# A nanobody against the PTS transporter subunit EIIB

The surface this nanobody covers runs from a short helix across neighboring strands and loops, mixing an exposed leucine with charged side chains. It belongs to the PTS transporter subunit EIIB from Gammaproteobacteria.

Target sequence: MNVHEAEKWLSALGGRANVLQLDAVAMTRLRVELGDGSVLSESQLTALGCQGVSQLESGVWHLLIGDKASGLGEALE

Starting nanobody: QVQLVESGGGLVQAGGSLRLSCAASGSTISGKRAGWYRQAPGKQRELVAAINSYGDIYYADSVKGRFTLSRDNAKNTVYLQMNSLKPEDTAVYYCNVYESGSYWGQGTQVTVSS

Predicted structure:
Amino acid sequence: MNVHEAEKWLSALGGRANVLQLDAVAMTRLRVELGDGSVLSESQLTALGCQGVSQLESGVWHLLIGDKASGLGEALE
Amino acid sequence: QVQLVESGGGLVQAGGSLRLSCAASGSTISGKRAGWYRQAPGKQRELVAAINSYGDIYYADSVKGRFTLSRDNAKNTVYLQMNSLKPEDTAVYYCNVYESGSYWGQGTQVTVSS
């Protein structure tokens, strides 16, 4: 995962300040807690390789991104 | 491992102020996501304010300009200063810290009378 791809992901998540917490989980997913979840765009996430979005609870989503999840989590930390 | 003790809730008239405290033990909160959610009867729990691991603070639109989140690392405590309170702020307020998983306090009731 390069810096430019990581920056595109941050932008899709609403910027650094909007990302309250981010973790790679289950090898294939990112768990994100966002301040404003309304920034999530299906088309933008799909263009980045996201295959699905599930809301776990208020403010928390799982993004299915496949086996690049751990690399992206590390790059964004 | 992390234990959170909330305090500072109570009954207050509209326009008043309260300061909530969340004292953490079992781990330091410096550099970690910490903040507050609230839940009113019949509503979903909603984010109020949080500080992320980089030190950025996010506020929900409904509380911006009225609430201030702060952290005292020496006391291992997170504060929520709530000013200009409205009846709509009535809820149970929960402190929430993330460290390899989410930790929650038991909640403190805030009731704002008109």

Numbering is sequential along each chain, with no antibody scheme. All structures and binding changes come from a computational model, not from measurement. Each variant is compared with the working design, the best so far.

## The base of CDR3

Q: Does N96T damage the predicted interface?

A: No, binding likely holds, and the working design stays. The binder's Asn96 only grazes target Glu33, and threonine makes no steady contact. Binder Tyr37 also stops resting against Glu33, apparently at little cost.

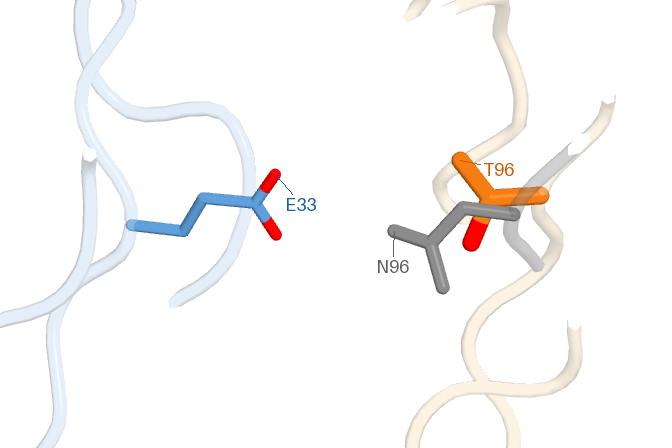
N96T beside target Glu33, with the old side chain gray, the new one orange and target residues blue. Dashes in these pictures mark polar contacts in a single prediction; the text goes by what most predictions agree on, which may be fewer bonds.

## CDR2 and its neighbors

Q: Would Y54W with Y58F strengthen the modelled grip?

A: Yes, the predicted grip strengthens, and both edits join the working design. Trp54 gives up tyrosine's hydrogen bond to target Arg16 and contact with Glu77, but lies against Arg16, Val19 and Leu76, still bonding to Leu76's backbone. Phe58 loses a hydrogen bond to target Gly35's backbone, keeps touching Leu20, Gly35 and Asp36, and adds Asn18. Better nonpolar contact may outweigh these losses and a few elsewhere, though neither edit can be credited alone.

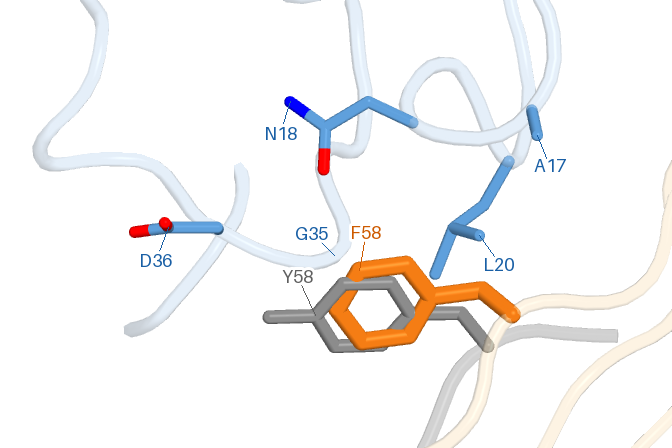
Y58F among target Asn18, Leu20, Gly35 and Asp36.

Q: Does the N52F, D56L variant lose predicted affinity?

A: Yes, a great deal, and no reliable pose emerges. In the working design, Asn52 hydrogen-bonds to the backbone of target Arg16 and Val19, while Asp56 forms a salt bridge with Arg16. Neither hydrophobic replacement can make those bonds.

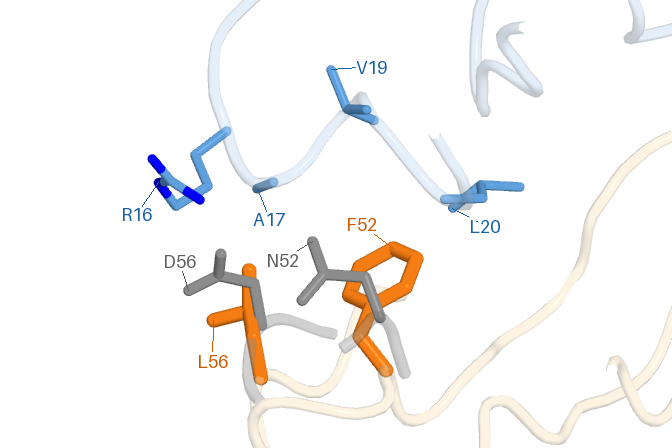
N52F and D56L near target Arg16, Ala17, Val19 and Leu20.

Q: Should the F58I, Y98H variant bind worse than the working design?

A: Yes, it should bind far worse, and the model cannot place it confidently. Branched isoleucine lacks Phe58's flat face. In CDR3, shorter histidine may not match Tyr98, which meets target Gln21 and Arg31 and hydrogen-bonds to Asp23.

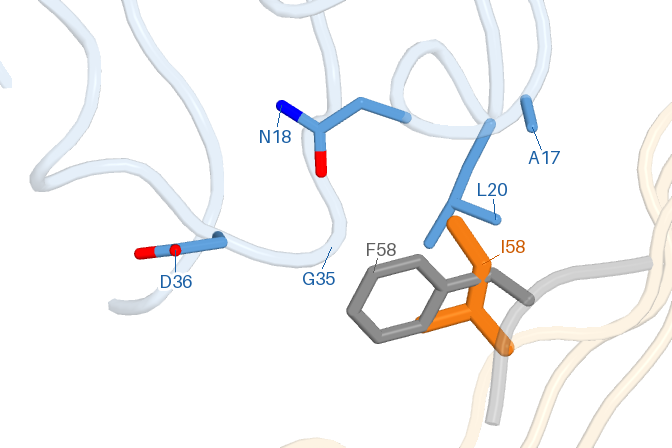
F58I beside target Asn18, Leu20, Gly35 and Asp36.

Q: Is N52V with D56Q bad news for predicted binding?

A: Yes, very bad, with no dependable pose. Valine is near asparagine in size but has no amide to offer the target backbone. Glutamine stays polar but lacks the charge that pairs with target Arg16.

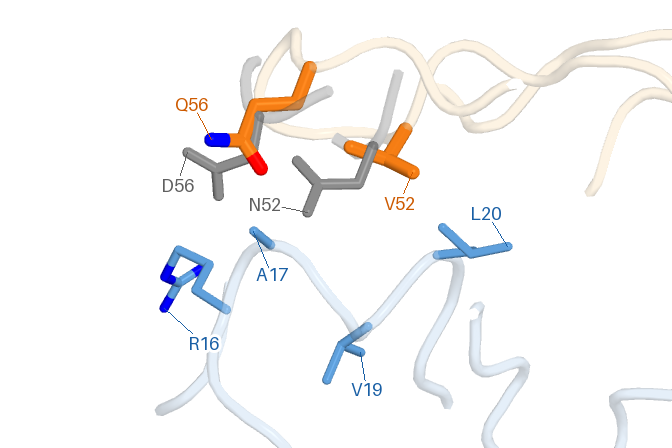
N52V and D56Q near target Arg16, Ala17, Val19 and Leu20.

Q: Do N52Y and W54Y damage the predicted interface?

A: Yes, binding likely suffers badly, and the pose becomes uncertain. Tyr54 is compatible with the starting complex, so suspicion falls more on Tyr52, a bulky ring where a small amide fits against the target backbone.

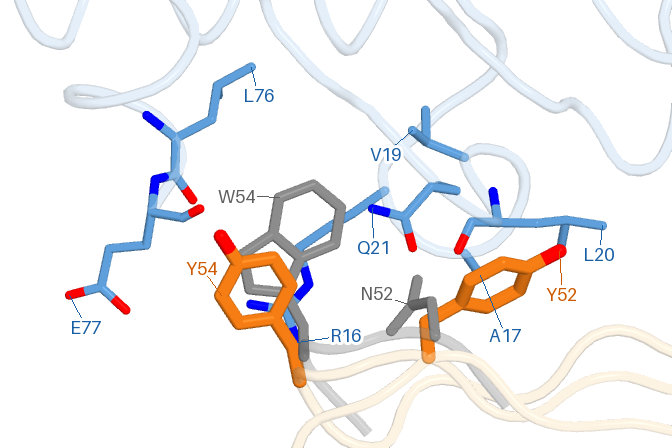
N52Y and W54Y, overlaid on the earlier design's pose, near target Arg16, Val19, Leu20 and Leu76.

## The charged pairs and nearby rings

Q: Would R33H with D56L strengthen the modelled grip?

A: No, the predicted grip weakens sharply, leaving no trustworthy pose. The binder's Arg33, in CDR1, touches target Leu20 and pairs with target Glu33. Short, mostly neutral histidine and uncharged leucine probably sacrifice both that salt bridge and the one to target Arg16.

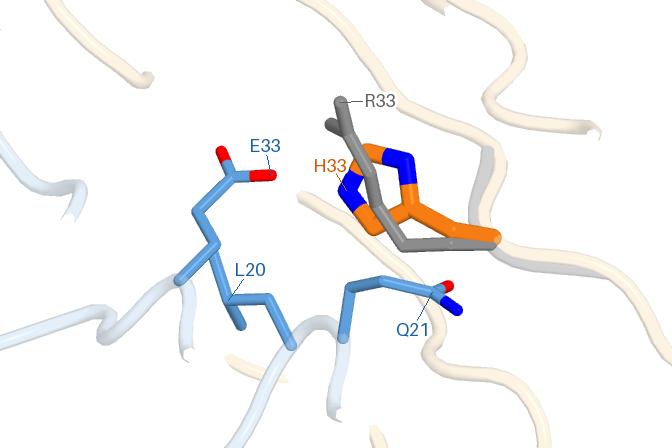
R33H, overlaid on the earlier design's pose, near target Leu20, Gln21 and Glu33.

Q: Does the N52I, F58D variant lose predicted affinity?

A: Yes, heavily, and no convincing complex forms. Isoleucine cannot supply Asn52's hydrogen bonds. Aspartate replaces a ring with negative charge near target Leu20 and Asp36, plausibly unwelcome to both.

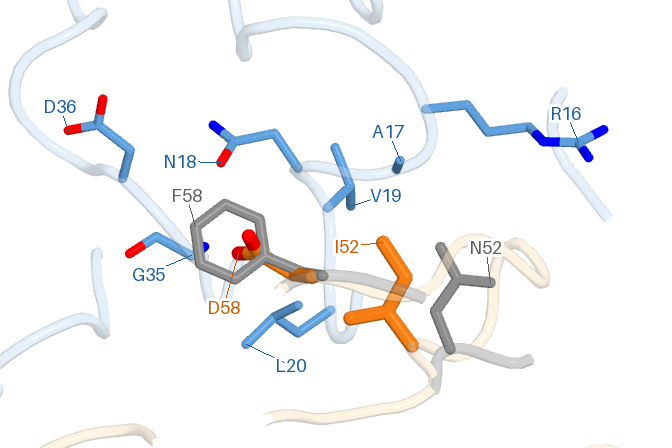
N52I and F58D, overlaid on the earlier design's pose, near target Arg16, Val19, Leu20 and Asp36.

Q: Should the W54Y, D56N variant bind worse than the working design?

A: Yes, it should bind far worse. Tyr54 regains its hydrogen bond to target Arg16 but loses side-chain packing with Val19 and Leu76. Asn56 still touches target Ala17 but forms no salt bridge, and binder Phe58 loses target Asn18 and Leu20. A new salt bridge from binder Arg45 to target Glu57 evidently does not compensate.

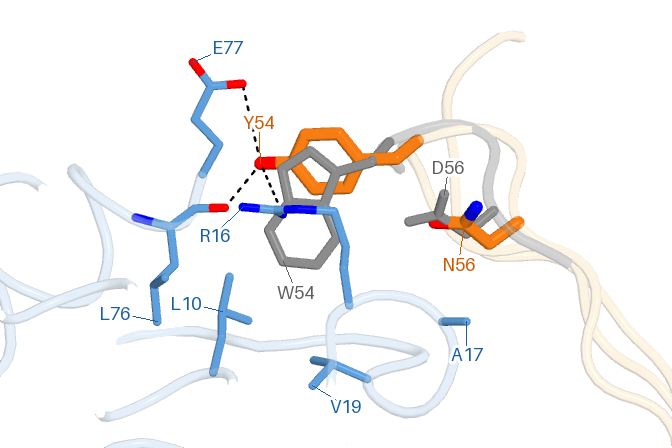
W54Y and D56N near target Arg16, Ala17, Val19 and Leu76.

Q: Is R33L with W54Q bad news for predicted binding?

A: Yes, very bad, and the binder finds no credible placement. Leucine cannot pair with target Glu33, and glutamine lacks the broad ring that covers target Val19 and Leu76. Either loss could be responsible.

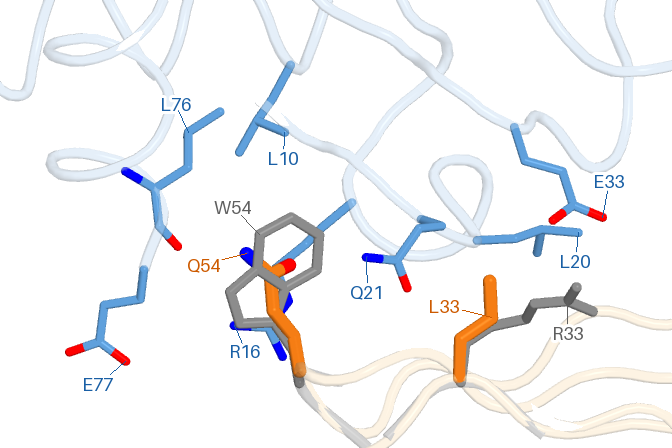
R33L and W54Q, overlaid on the earlier design's pose, near target Arg16, Leu20, Glu33 and Leu76.

Q: Does R33Q alone damage the predicted interface?

A: Yes, binding likely suffers. Gln33 still touches target Leu20, but the salt bridge to target Glu33 is gone. This single edit suggests that positive charge matters here and polarity is not enough.

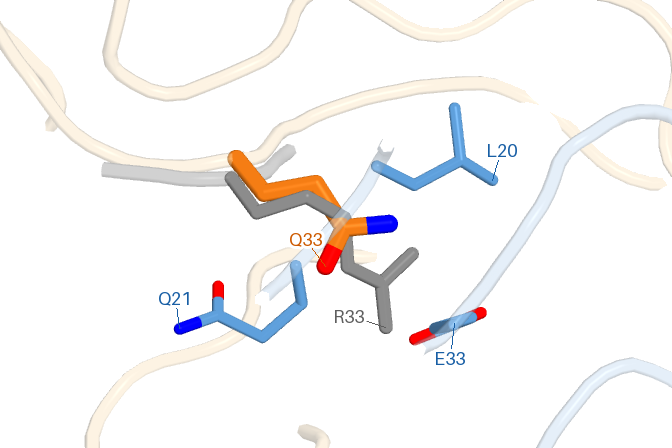
R33Q beside target Leu20, Gln21 and Glu33.

## Around the target's Leu20

Q: Would F58M strengthen the modelled grip?

A: No, the predicted grip weakens. Methionine keeps target Leu20 and Gly35 but loses Asn18 and Asp36. A flexible hydrophobic chain seems to cover this patch less well than a ring.

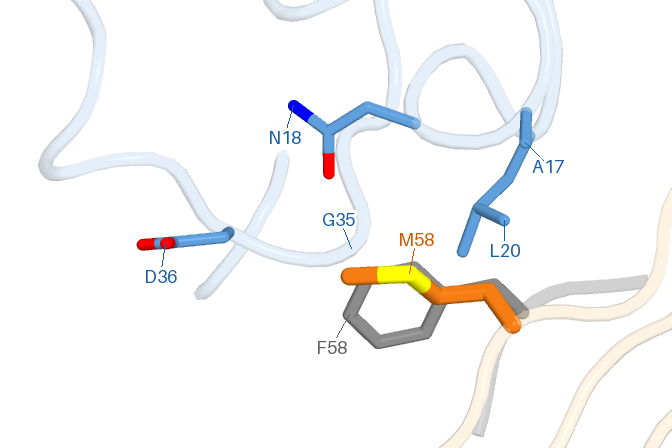
F58M among target Asn18, Leu20, Gly35 and Asp36.

Q: Does the S53M variant lose predicted affinity?

A: No, it is predicted to gain affinity, and Met53 joins the working design. Ser53, in CDR2, hardly reaches target Leu20. Met53 lies against target Gln21 and Leu22, and its backbone hydrogen-bonds to Leu20's backbone. The longer side chain probably fills unused space along this strand.

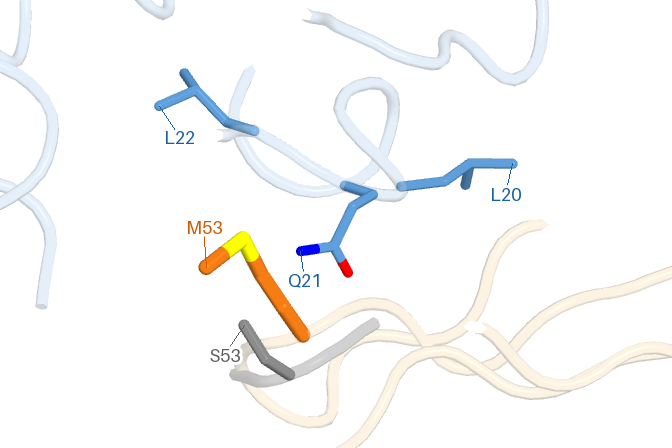
S53M beside target Leu20, Gln21 and Leu22.

Q: Should the F58G variant bind worse than the working design?

A: Yes, it should bind far worse, with no reliable pose. Glycine removes the whole side chain covering target Leu20 and the Gly35 loop, and may also loosen the binder's backbone.

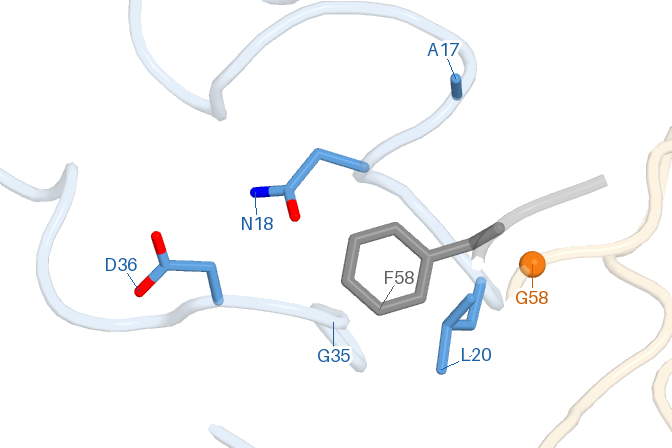
F58G near target Asn18, Leu20, Gly35 and Asp36.

Q: Is A50P with W54I bad news for predicted binding?

A: Yes, very bad, and the model settles on no clear pose. Ala50 sits against target Leu20, and proline may distort the binder's strand there. Isoleucine probably cannot span what Trp54 covers, now including target Leu10, or copy its bond to Leu76's backbone.

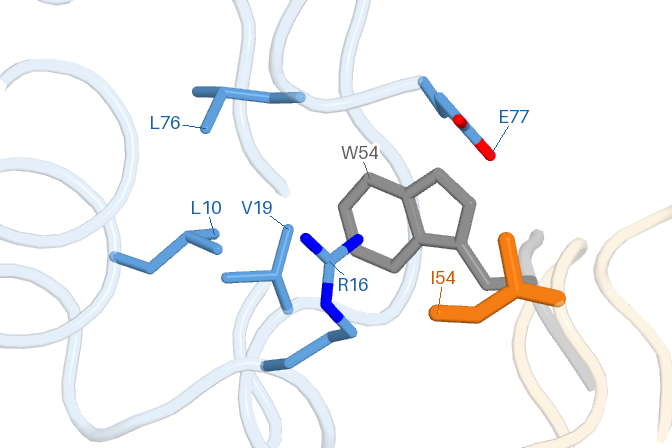
W54I near target Leu10, Arg16, Val19 and Leu76.

Q: Do F58R and Y98H damage the predicted interface?

A: Yes, binding likely suffers. Arg58 hydrogen-bonds to target Asn18 and keeps Leu20 and Gly35, but loses Asp36. His98 keeps target Gln21 and the bond to Asp23, but loses Arg31. Binder Leu47 and Asp56 also shed contacts, so thinner packing may explain the decline.

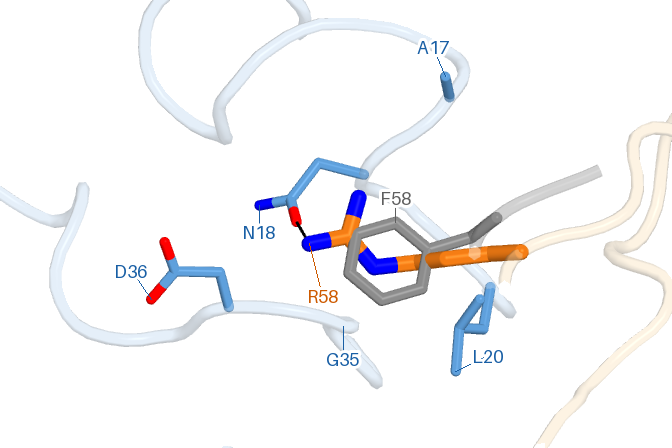
F58R among target Asn18, Leu20, Gly35 and Asp36.

Q: Would A50M with N52R strengthen the modelled grip?

A: No, the predicted grip weakens greatly, without a dependable pose. Both edits enlarge small residues that touch target Leu20. Crowding is plausible, and arginine is probably too long to reproduce Asn52's bonds to the target backbone.

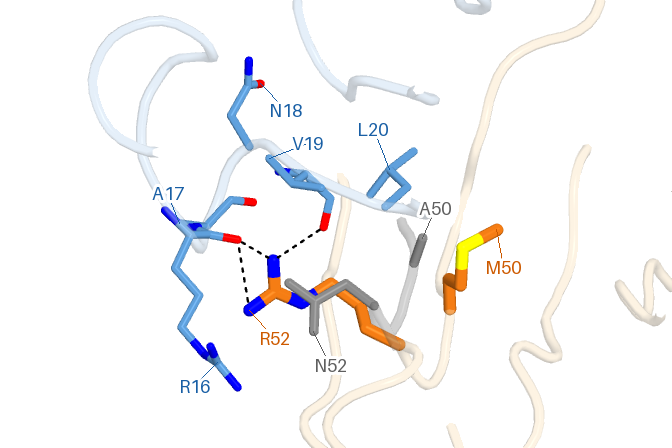
A50M and N52R near target Arg16, Val19 and Leu20.

## Around the target's Glu33

Q: Does the R33K, S102N variant lose predicted affinity?

A: No, it is predicted to gain affinity, and both edits are kept. Lys33 retains the salt bridge to target Glu33 and contact with Leu20, though it packs less widely than arginine. In CDR3, Ser102 only brushes target Arg31, whereas Asn102 hydrogen-bonds to Glu33. Binder Tyr37's bond to Glu33 and Met53's backbone bond disappear. The new arrangement around Glu33 may explain the gain, but the edits are not tested separately.

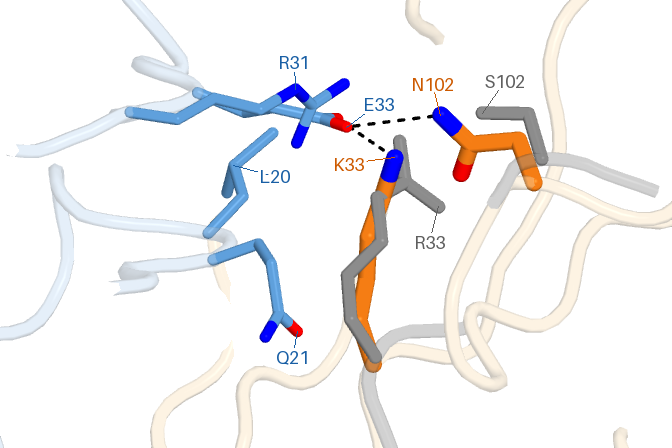
R33K and S102N near target Leu20, Arg31 and Glu33.

## What this target wants

The best design overall carries R33K, S53M, Y54W, Y58F and S102N. Its modelled interface is confident, and it is predicted to bind far better than the start.

Final nanobody: QVQLVESGGGLVQAGGSLRLSCAASGSTISGKKAGWYRQAPGKQRELVAAINMWGDIFYADSVKGRFTLSRDNAKNTVYLQMNSLKPEDTAVYYCNVYESGNYWGQGTQVTVSS

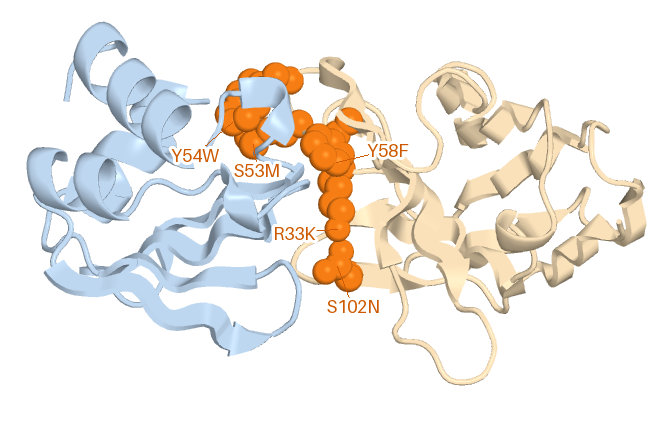
The final complex, with the target pale blue, the binder pale orange and side chains that differ from the start as orange spheres.

The predictions favor a binder that surrounds target Leu20, using Leu47, a small Ala50 and a flat ring, Phe58. Trp54 covers target Val19 and Leu76, while Asn52 bonds to the target backbone. Opposite charges flank this center: binder Asp56 meets target Arg16, and binder Lys33 meets target Glu33. In CDR3, Asn102 also bonds to Glu33, and Tyr98 to target Asp23. Methionine is favored over serine at binder position 53, although its contacts do not clearly persist in the final model.

The predictions argue against removing the positive charge at binder position 33 or the ring at 58. They also discourage replacing Ala50, Asn52, Trp54 or Asp56, though that evidence comes only from paired edits.